# Designing a nanobody against a bacterial DUF1330 domain-containing protein

Target sequence: MTAYISITREKTRDPELFEEYKSKVRSTLAAYGAVILANQGRHDVLEGAPTEGVVLLKFSTYDDALAWYHSEAYQSVSVPRLQGSDHRYVIFDGMDGS

Starting nanobody, numbered sequentially along the chain: QVQLVESGGGLVQAGDSLTLSCAASGRTDSIKAMGWFRQHPGKEREFVASIIWSYGYTYYADSVKGRFTISRDDVKNMVYLQMNSLKPEDTAVYYCAARETLSIHPFARFYDYWGQGTQVTVSS

A model of the two together, with the target as the first chain:
Amino acid sequence: MTAYISITREKTRDPELFEEYKSKVRSTLAAYGAVILANQGRHDVLEGAPTEGVVLLKFSTYDDALAWYHSEAYQSVSVPRLQGSDHRYVIFDGMDGS
Amino acid sequence: QVQLVESGGGLVQAGDSLTLSCAASGRTDSIKAMGWFRQHPGKEREFVASIIWSYGYTYYADSVKGRFTISRDDVKNMVYLQMNSLKPEDTAVYYCAARETLSIHPFARFYDYWGQGTQVTVSS
């Protein structure tokens, strides 16, 4: 079943640390068949707390999404992101036949 | 409520091996990830290794990769840290930690439960 990870950037405390993360993260995705459906484009918050940016990733399976998130490659490049910014990551199933 | 108890610490020589154990009790079904941190004298706790309980994904600090191995026994609710090729700089108090969220993070602020620590001392 197709799966997704939605990512909202809630606060950037250190833009240089976040940019370091951004420069490295894309190379971690290909081995897991990830497709970037949205990447920090135009957005508007219609309800709820402010959000500075939105990313949407698609994976062939929920297990592929988990494997990517917990991979050594991704975890290593994510250290500056965790130090310099706050995000909300949610993994979820898509619908059958998608 | 979850209680974590570490064991297996001690005094060893550089180059030796040691296995730390962590027993989890209480509401252990709420635990999603477990890990090890260590604290050198006068320093903050630093990440050593972590494991996702249900999926077995692991992550290691660069300073211990290739020398340390984290593993679990979900029947006994145990987590182990096998430490090989120990160096004097590995001397620290080692803490077991656990969290209820399905993720590995290398920062102490993300862990919900902590053990009391076990001393590891590596002499030259």

All structures and outcomes here are computed rather than measured, with each effect judged by comparing predicted interfaces.

## CDR2 and CDR3 against the target's helices

What happens when the starting nanobody takes Tyr55→Trp and Tyr59→Ser in CDR2, with Ile104→Ser in CDR3?

Prediction: The design scores below the start, which remains the current lead. The original side chains rest on the target's Leu66, Gln75 and His70, respectively, whereas the mutant has no reliable placement. The serines may give up too much packing surface, though the bulkier tryptophan could also contribute.

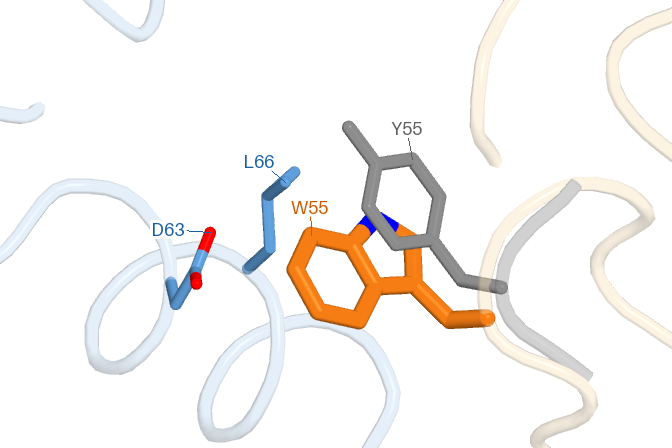
Tyr55→Trp beside the target's Asp63 and Leu66, with the old side chain gray, the new one orange and target residues blue. These views use one predicted model apiece and draw its polar contacts as dashes; the text counts only contacts that most of the models share.

How does the lead fare with Ser103→Ala and Phe107→Pro in CDR3?

Prediction: It comes out behind, and both mutations are dropped. In the lead, Ser103 lies against the target's Tyr69, and Phe107 against its Leu82 and Gln83. The mutant's position is uncertain, perhaps because it loses a hydroxyl and an aromatic ring while proline constrains the loop.

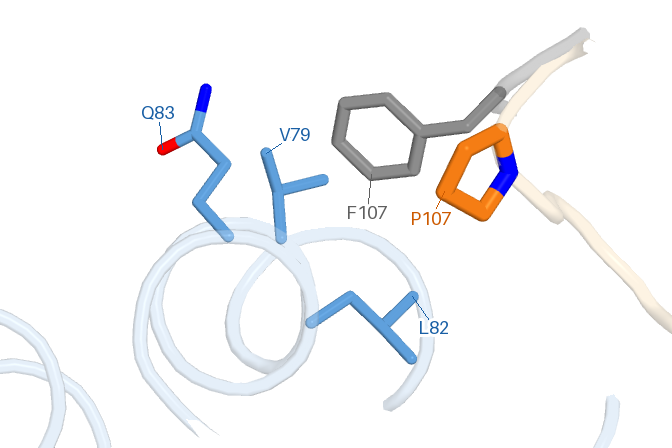
Phe107→Pro, laid onto the lead's pose, near the target's Val79, Leu82 and Gln83.

What do Leu102→Val and Phe110→Glu in CDR3 do?

Prediction: Predicted binding is weaker, so the lead stays. Leu102 only grazes the target's Leu66 and His70, and Phe110 its Leu82, yet the mutant finds no convincing fit. Such light contacts explain little, although a charge beside a leucine may be unwelcome.

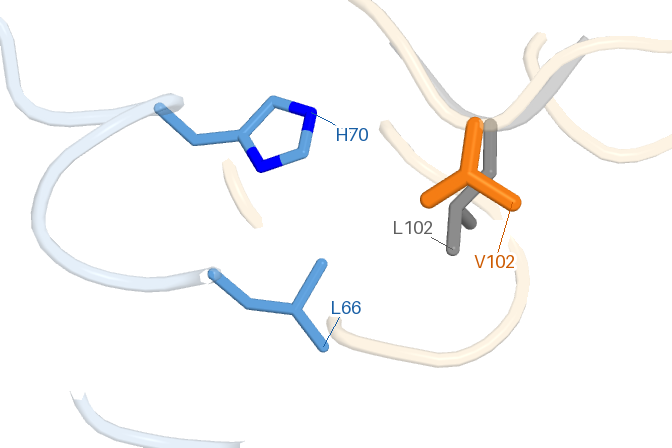
Leu102→Val near the target's Leu66 and His70.

## Around the target's Leu66 and His70

What follows from Tyr55→Thr in CDR2 with Ile104→Tyr in CDR3?

Prediction: Predicted affinity decreases, and neither is kept. The lead's contacts with the target's Leu66 and His70 cannot be confirmed in the mutant. Threonine may be too short to cover the leucine, or tyrosine too large to sit beside the histidine.

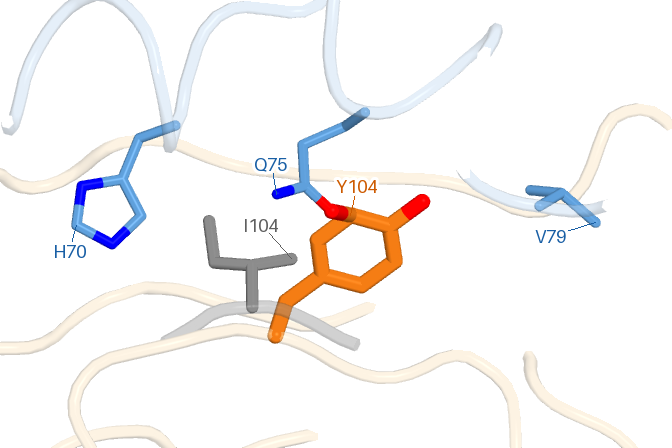
Ile104→Tyr near the target's His70, Gln75 and Val79.

How does CDR2 respond to Ile52→Glu, Tyr55→Asp and Tyr57→Trp?

Prediction: This design comes out behind the lead. The original residues together cover the target's Leu66, Ala67 and His70, with Tyr57 touching each. No dependable arrangement emerges for the mutant. Carboxylates are costly to pull out of water and plausibly suit this largely nonpolar patch poorly.

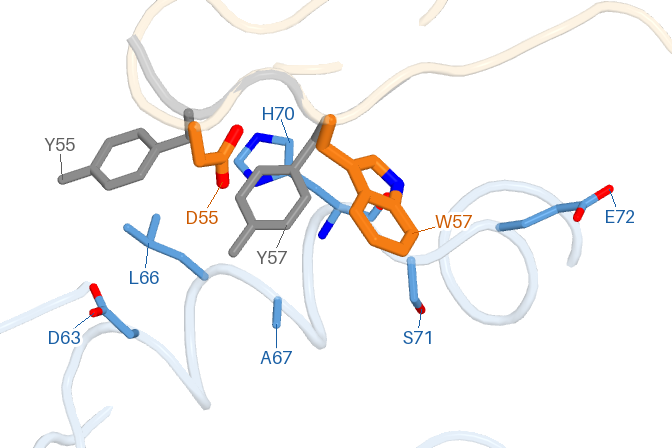
Tyr57→Trp and Tyr55→Asp, laid onto the lead's pose, near the target's Asp63, Leu66, Ala67 and His70.

What is the effect of Leu102→Tyr and Ser103→His in CDR3?

Prediction: The pair is predicted to diminish binding and is discarded. In the lead, Leu102 brushes the target's Leu66 and His70 while Ser103 meets its Tyr69. Adjacent rings may crowd this stretch, but the mutant's docking is too uncertain to show it.

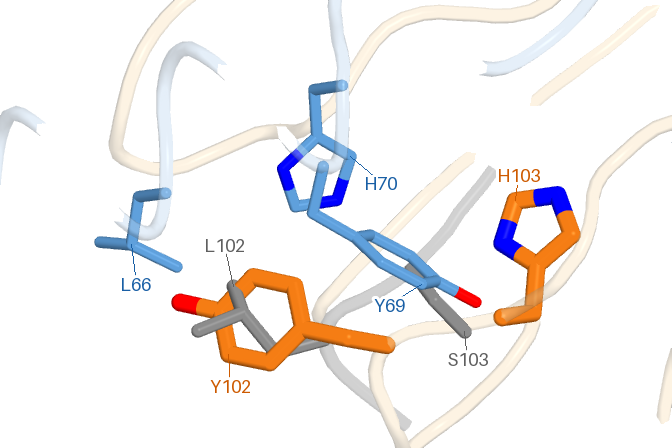
Ser103→His and Leu102→Tyr, laid onto the lead's pose, near the target's Leu66, Tyr69 and His70.

Where do Ile52→Met and Tyr57→Phe in CDR2, plus Pro106→Arg in CDR3, leave the design?

Prediction: It scores below the lead. Ile52 and Tyr57 normally meet at the target's His70, and Pro106 skims its Val79 and Leu82. The mutant has no clear binding mode. The CDR2 mutations keep much of their chemistry, but arginine replaces a rigid ring with a flexible, charged chain that may suit those nonpolar neighbors badly.

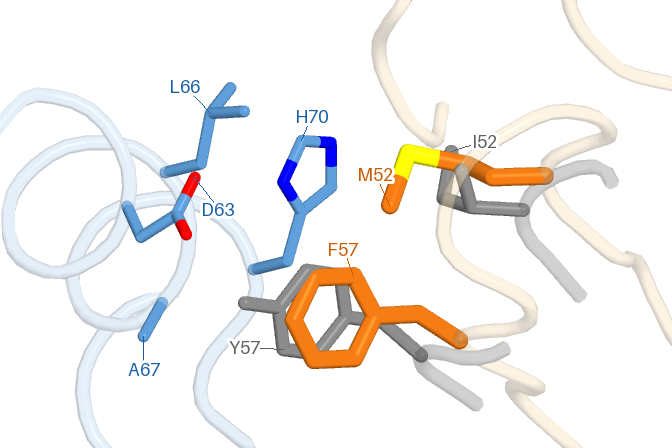
Tyr57→Phe and Ile52→Met near the target's Leu66, Ala67 and His70.

What comes of Tyr55→Ala and Tyr59→Phe in CDR2, with Ile104→Arg in CDR3?

Prediction: Predicted binding weakens, leaving the start as the current lead. The original residues' packing on the target's Leu66, Gln75 and His70 gives way to an unresolved interface. Alanine offers the leucine little surface, and arginine brings charge into a packed site; either could matter.

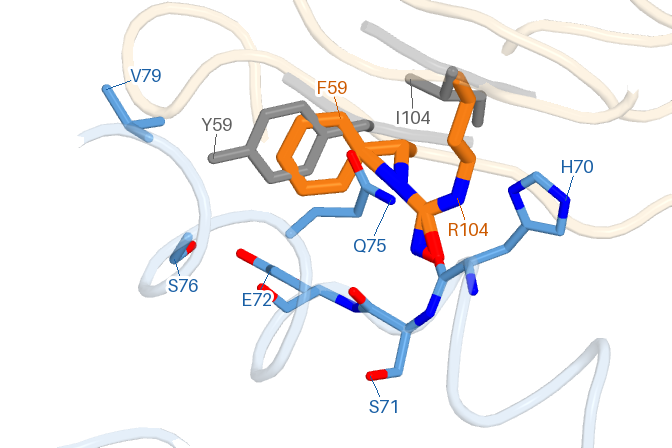
Tyr59→Phe and Ile104→Arg near the target's His70, Glu72, Gln75 and Val79.

How do Arg99→Asn and Ile104→Leu in CDR3 compare with the lead?

Prediction: The design comes out ahead and becomes the current lead, carrying both mutations forward. Position 99 has no lasting target contact before or after. Leu104 keeps isoleucine's packing on the target's His70 and also reaches its Gln75. Elsewhere, the binder's Tyr57 gains a hydrogen bond to the target's Ala67 backbone, while Ser103 eases off the target's Tyr69.

Leucine is similarly sized and nonpolar but branches farther from the backbone, which may fit better than isoleucine and avoid the drawbacks of serine, tyrosine or arginine. Asn99 could also help indirectly.

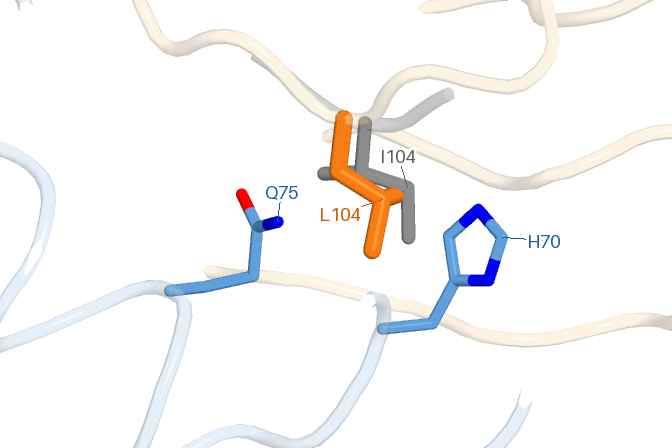
Ile104→Leu beside the target's His70 and Gln75.

What happens with Tyr57→Phe in CDR2, plus Leu102→Trp and Pro106→Leu in CDR3?

Prediction: Predicted affinity drops sharply, and the lead stands. There, Tyr57 hydrogen-bonds to the target's Ala67 backbone, Leu102's backbone bonds to the target's His70, and Pro106 lightly touches its Val79 and Leu82. The mutant cannot be placed with confidence. Phenylalanine lacks the hydroxyl that likely makes the Ala67 bond, and the other mutations may distort CDR3.

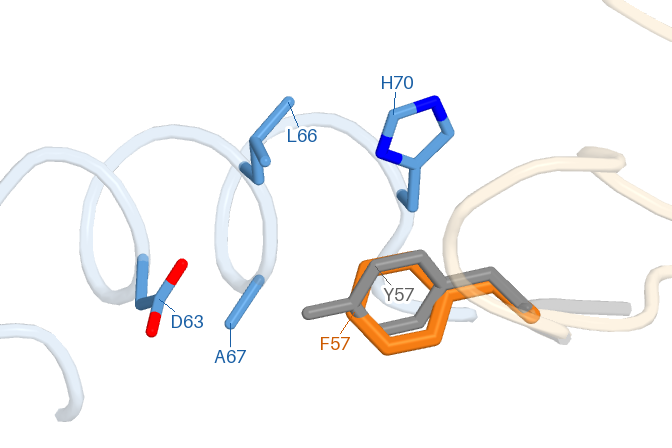
Tyr57→Phe, laid onto the lead's pose, near the target's Leu66, Ala67 and His70.

What about Leu102→Ala, Ser103→Thr and Phe110→Leu, all in CDR3?

Prediction: This combination scores far below the lead and is set aside. In the lead, Leu102 bonds through its backbone to the target's His70, Ser103 grazes the target's Tyr69 and His70, and Phe110 rests on its Leu82. The mutant's contacts are uncertain. Alanine can make the same backbone bond, so any cost at 102 may involve support for the loop.

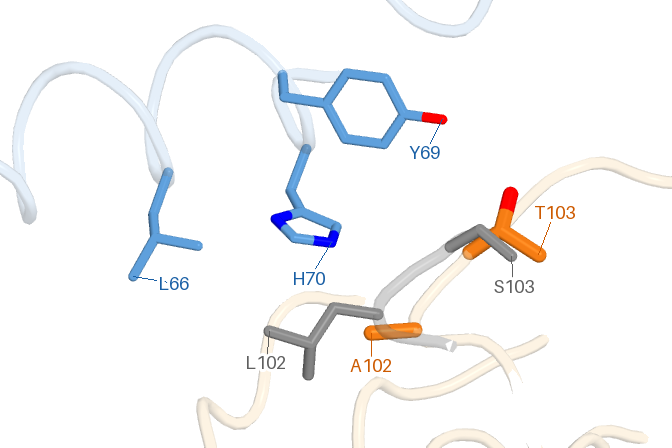
Leu102→Ala and Ser103→Thr near the target's Leu66, Tyr69 and His70.

## From the target's Tyr69 to Leu82

How does CDR3 take Pro106→Phe, Arg109→Gln and Phe110→Leu?

Prediction: Predicted binding is much weaker, so none is kept. All three original residues meet the target's Leu82: Pro106 lightly, Phe110 by packing and Arg109 by a hydrogen bond to its backbone. Glutamine would remove a like charge near the target's Arg13, yet the mutant has no credible fit. Proline's rigidity, arginine's reach or phenylalanine's ring may matter more.

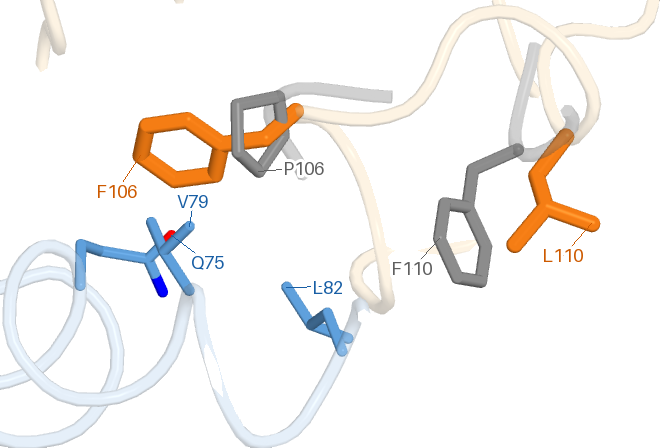
Pro106→Phe and Phe110→Leu, laid onto the lead's pose, near the target's Gln75, Val79 and Leu82.

What results from Leu102→Asn and Phe107→Leu in CDR3?

Prediction: The design falls far behind the lead. There, Phe107 spreads across the target's Val79, Leu82 and Gln83, and Leu102's backbone bonds to its His70. Neither contact can be traced reliably in the mutant. Leucine may not replace the ring's broad face, and asparagine removes nonpolar bulk from the loop.

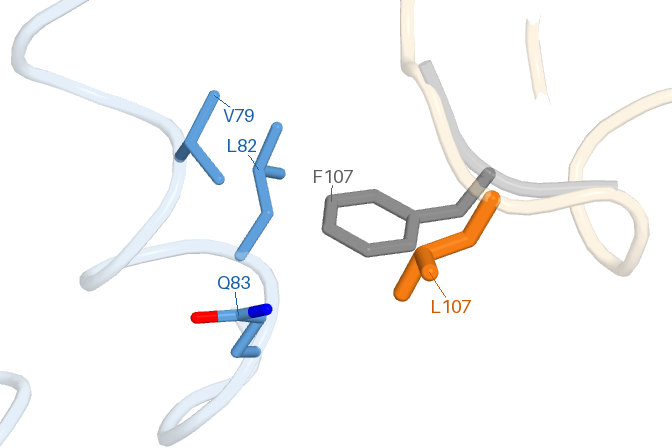
Phe107→Leu, laid onto the lead's pose, near the target's Val79, Leu82 and Gln83.

What do Ile52→Thr in CDR2 and Phe110→Tyr in CDR3 bring?

Prediction: The design scores about level with the lead, and neither mutation is carried forward. Thr52 packs against the target's His70 as isoleucine does, perhaps because both branch next to the backbone. Tyr110 keeps a ring but touches the target's Leu82 more lightly than phenylalanine.

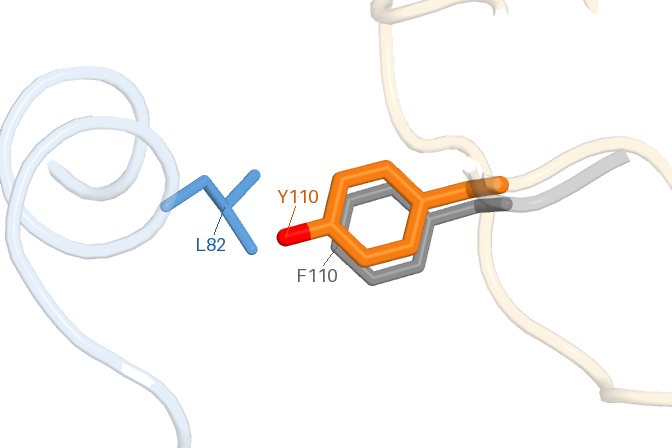
Phe110→Tyr beside the target's Leu82.

How does Tyr59→Arg in CDR2 fare with His105→Pro and Phe110→Tyr in CDR3?

Prediction: Predicted affinity increases, and all three enter the current lead. Arg59 keeps tyrosine's packing on the target's Gln75 and trades a hydrogen bond to its Ser76 for one to the Gln75 backbone. Pro105 rests on the target's Leu82 as histidine does, possibly stiffening the loop. Tyr110 keeps the packing on Leu82 and adds a hydrogen bond to its backbone.

Elsewhere, the binder's Arg109 gains a salt bridge to the target's Asp86, Ser103 settles back on the target's Tyr69, and Leu104 leaves its Gln75. Tyr110 also appears in the preceding, level design, so its role probably depends on its partners.

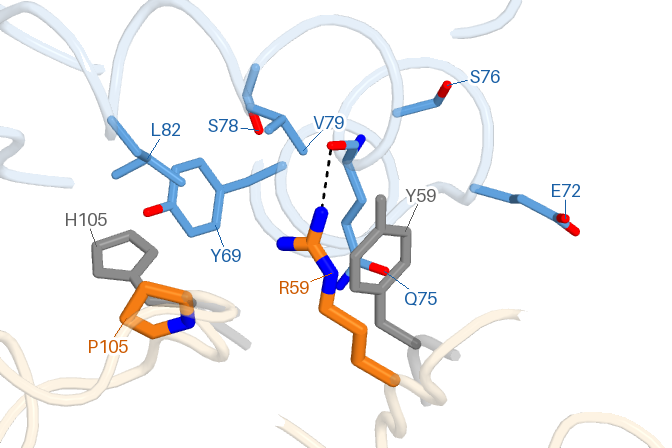
Tyr59→Arg and His105→Pro near the target's Gln75, Ser76, Val79 and Leu82.

What changes with Trp53→Leu in CDR2, plus Thr101→Leu and Ser103→Thr in CDR3?

Prediction: The set is predicted to boost binding and forms the new lead. Positions 53 and 101 make no sustained target contact before or after, so any effect there is probably indirect. Thr103 retains serine's packing on the target's Tyr69 and adds a hydrogen bond to it, perhaps because its methyl group orients the hydroxyl. The same mutation scores far below the lead alongside Ala102 and Leu110, so it cannot be credited alone.

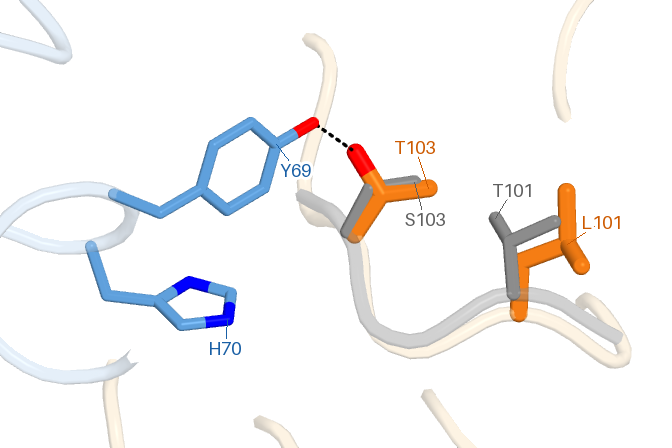
Ser103→Thr and Thr101→Leu near the target's Tyr69 and His70.

## The whole interface

This last lead is the best design overall. It scores far above the start, though its predicted interface is only moderately confident.

Final sequence: QVQLVESGGGLVQAGDSLTLSCAASGRTDSIKAMGWFRQHPGKEREFVASIILSYGYTRYADSVKGRFTISRDDVKNMVYLQMNSLKPEDTAVYYCAANELLTLPPFARYYDYWGQGTQVTVSS

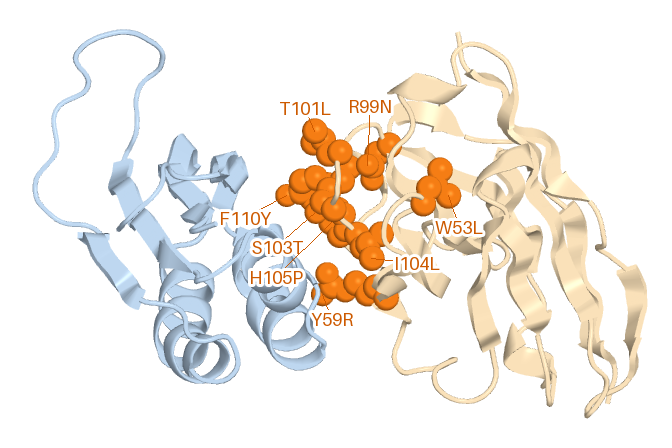
The final complex, with the target pale blue, the binder pale orange and side chains that differ from the start as orange spheres.

The predictions favor a binder that covers two mostly helical patches. At the target's Leu66, Ala67, Tyr69 and His70, they favor tyrosines at binder positions 55 and 57, a branched residue at 52, leucines at 102 and 104, and a small hydroxyl-bearing side chain at 103. At the target's Val79, Leu82 and Gln83, they favor compact prolines at 105 and 106 and aromatic rings at 107 and 110.

Long, positive side chains suit the polar edges: the binder's Arg59 meets the target's Gln75, Lys65 pairs with its Glu72, and Arg109 reaches its Asp86 despite the nearby Arg13.

The predictions disfavor designs that put charges on the nonpolar patches, make large size changes at 102 to 104, or replace Tyr55, Tyr57, Pro106 or Phe107. Because every design combines mutations, these preferences are inferences about individual positions.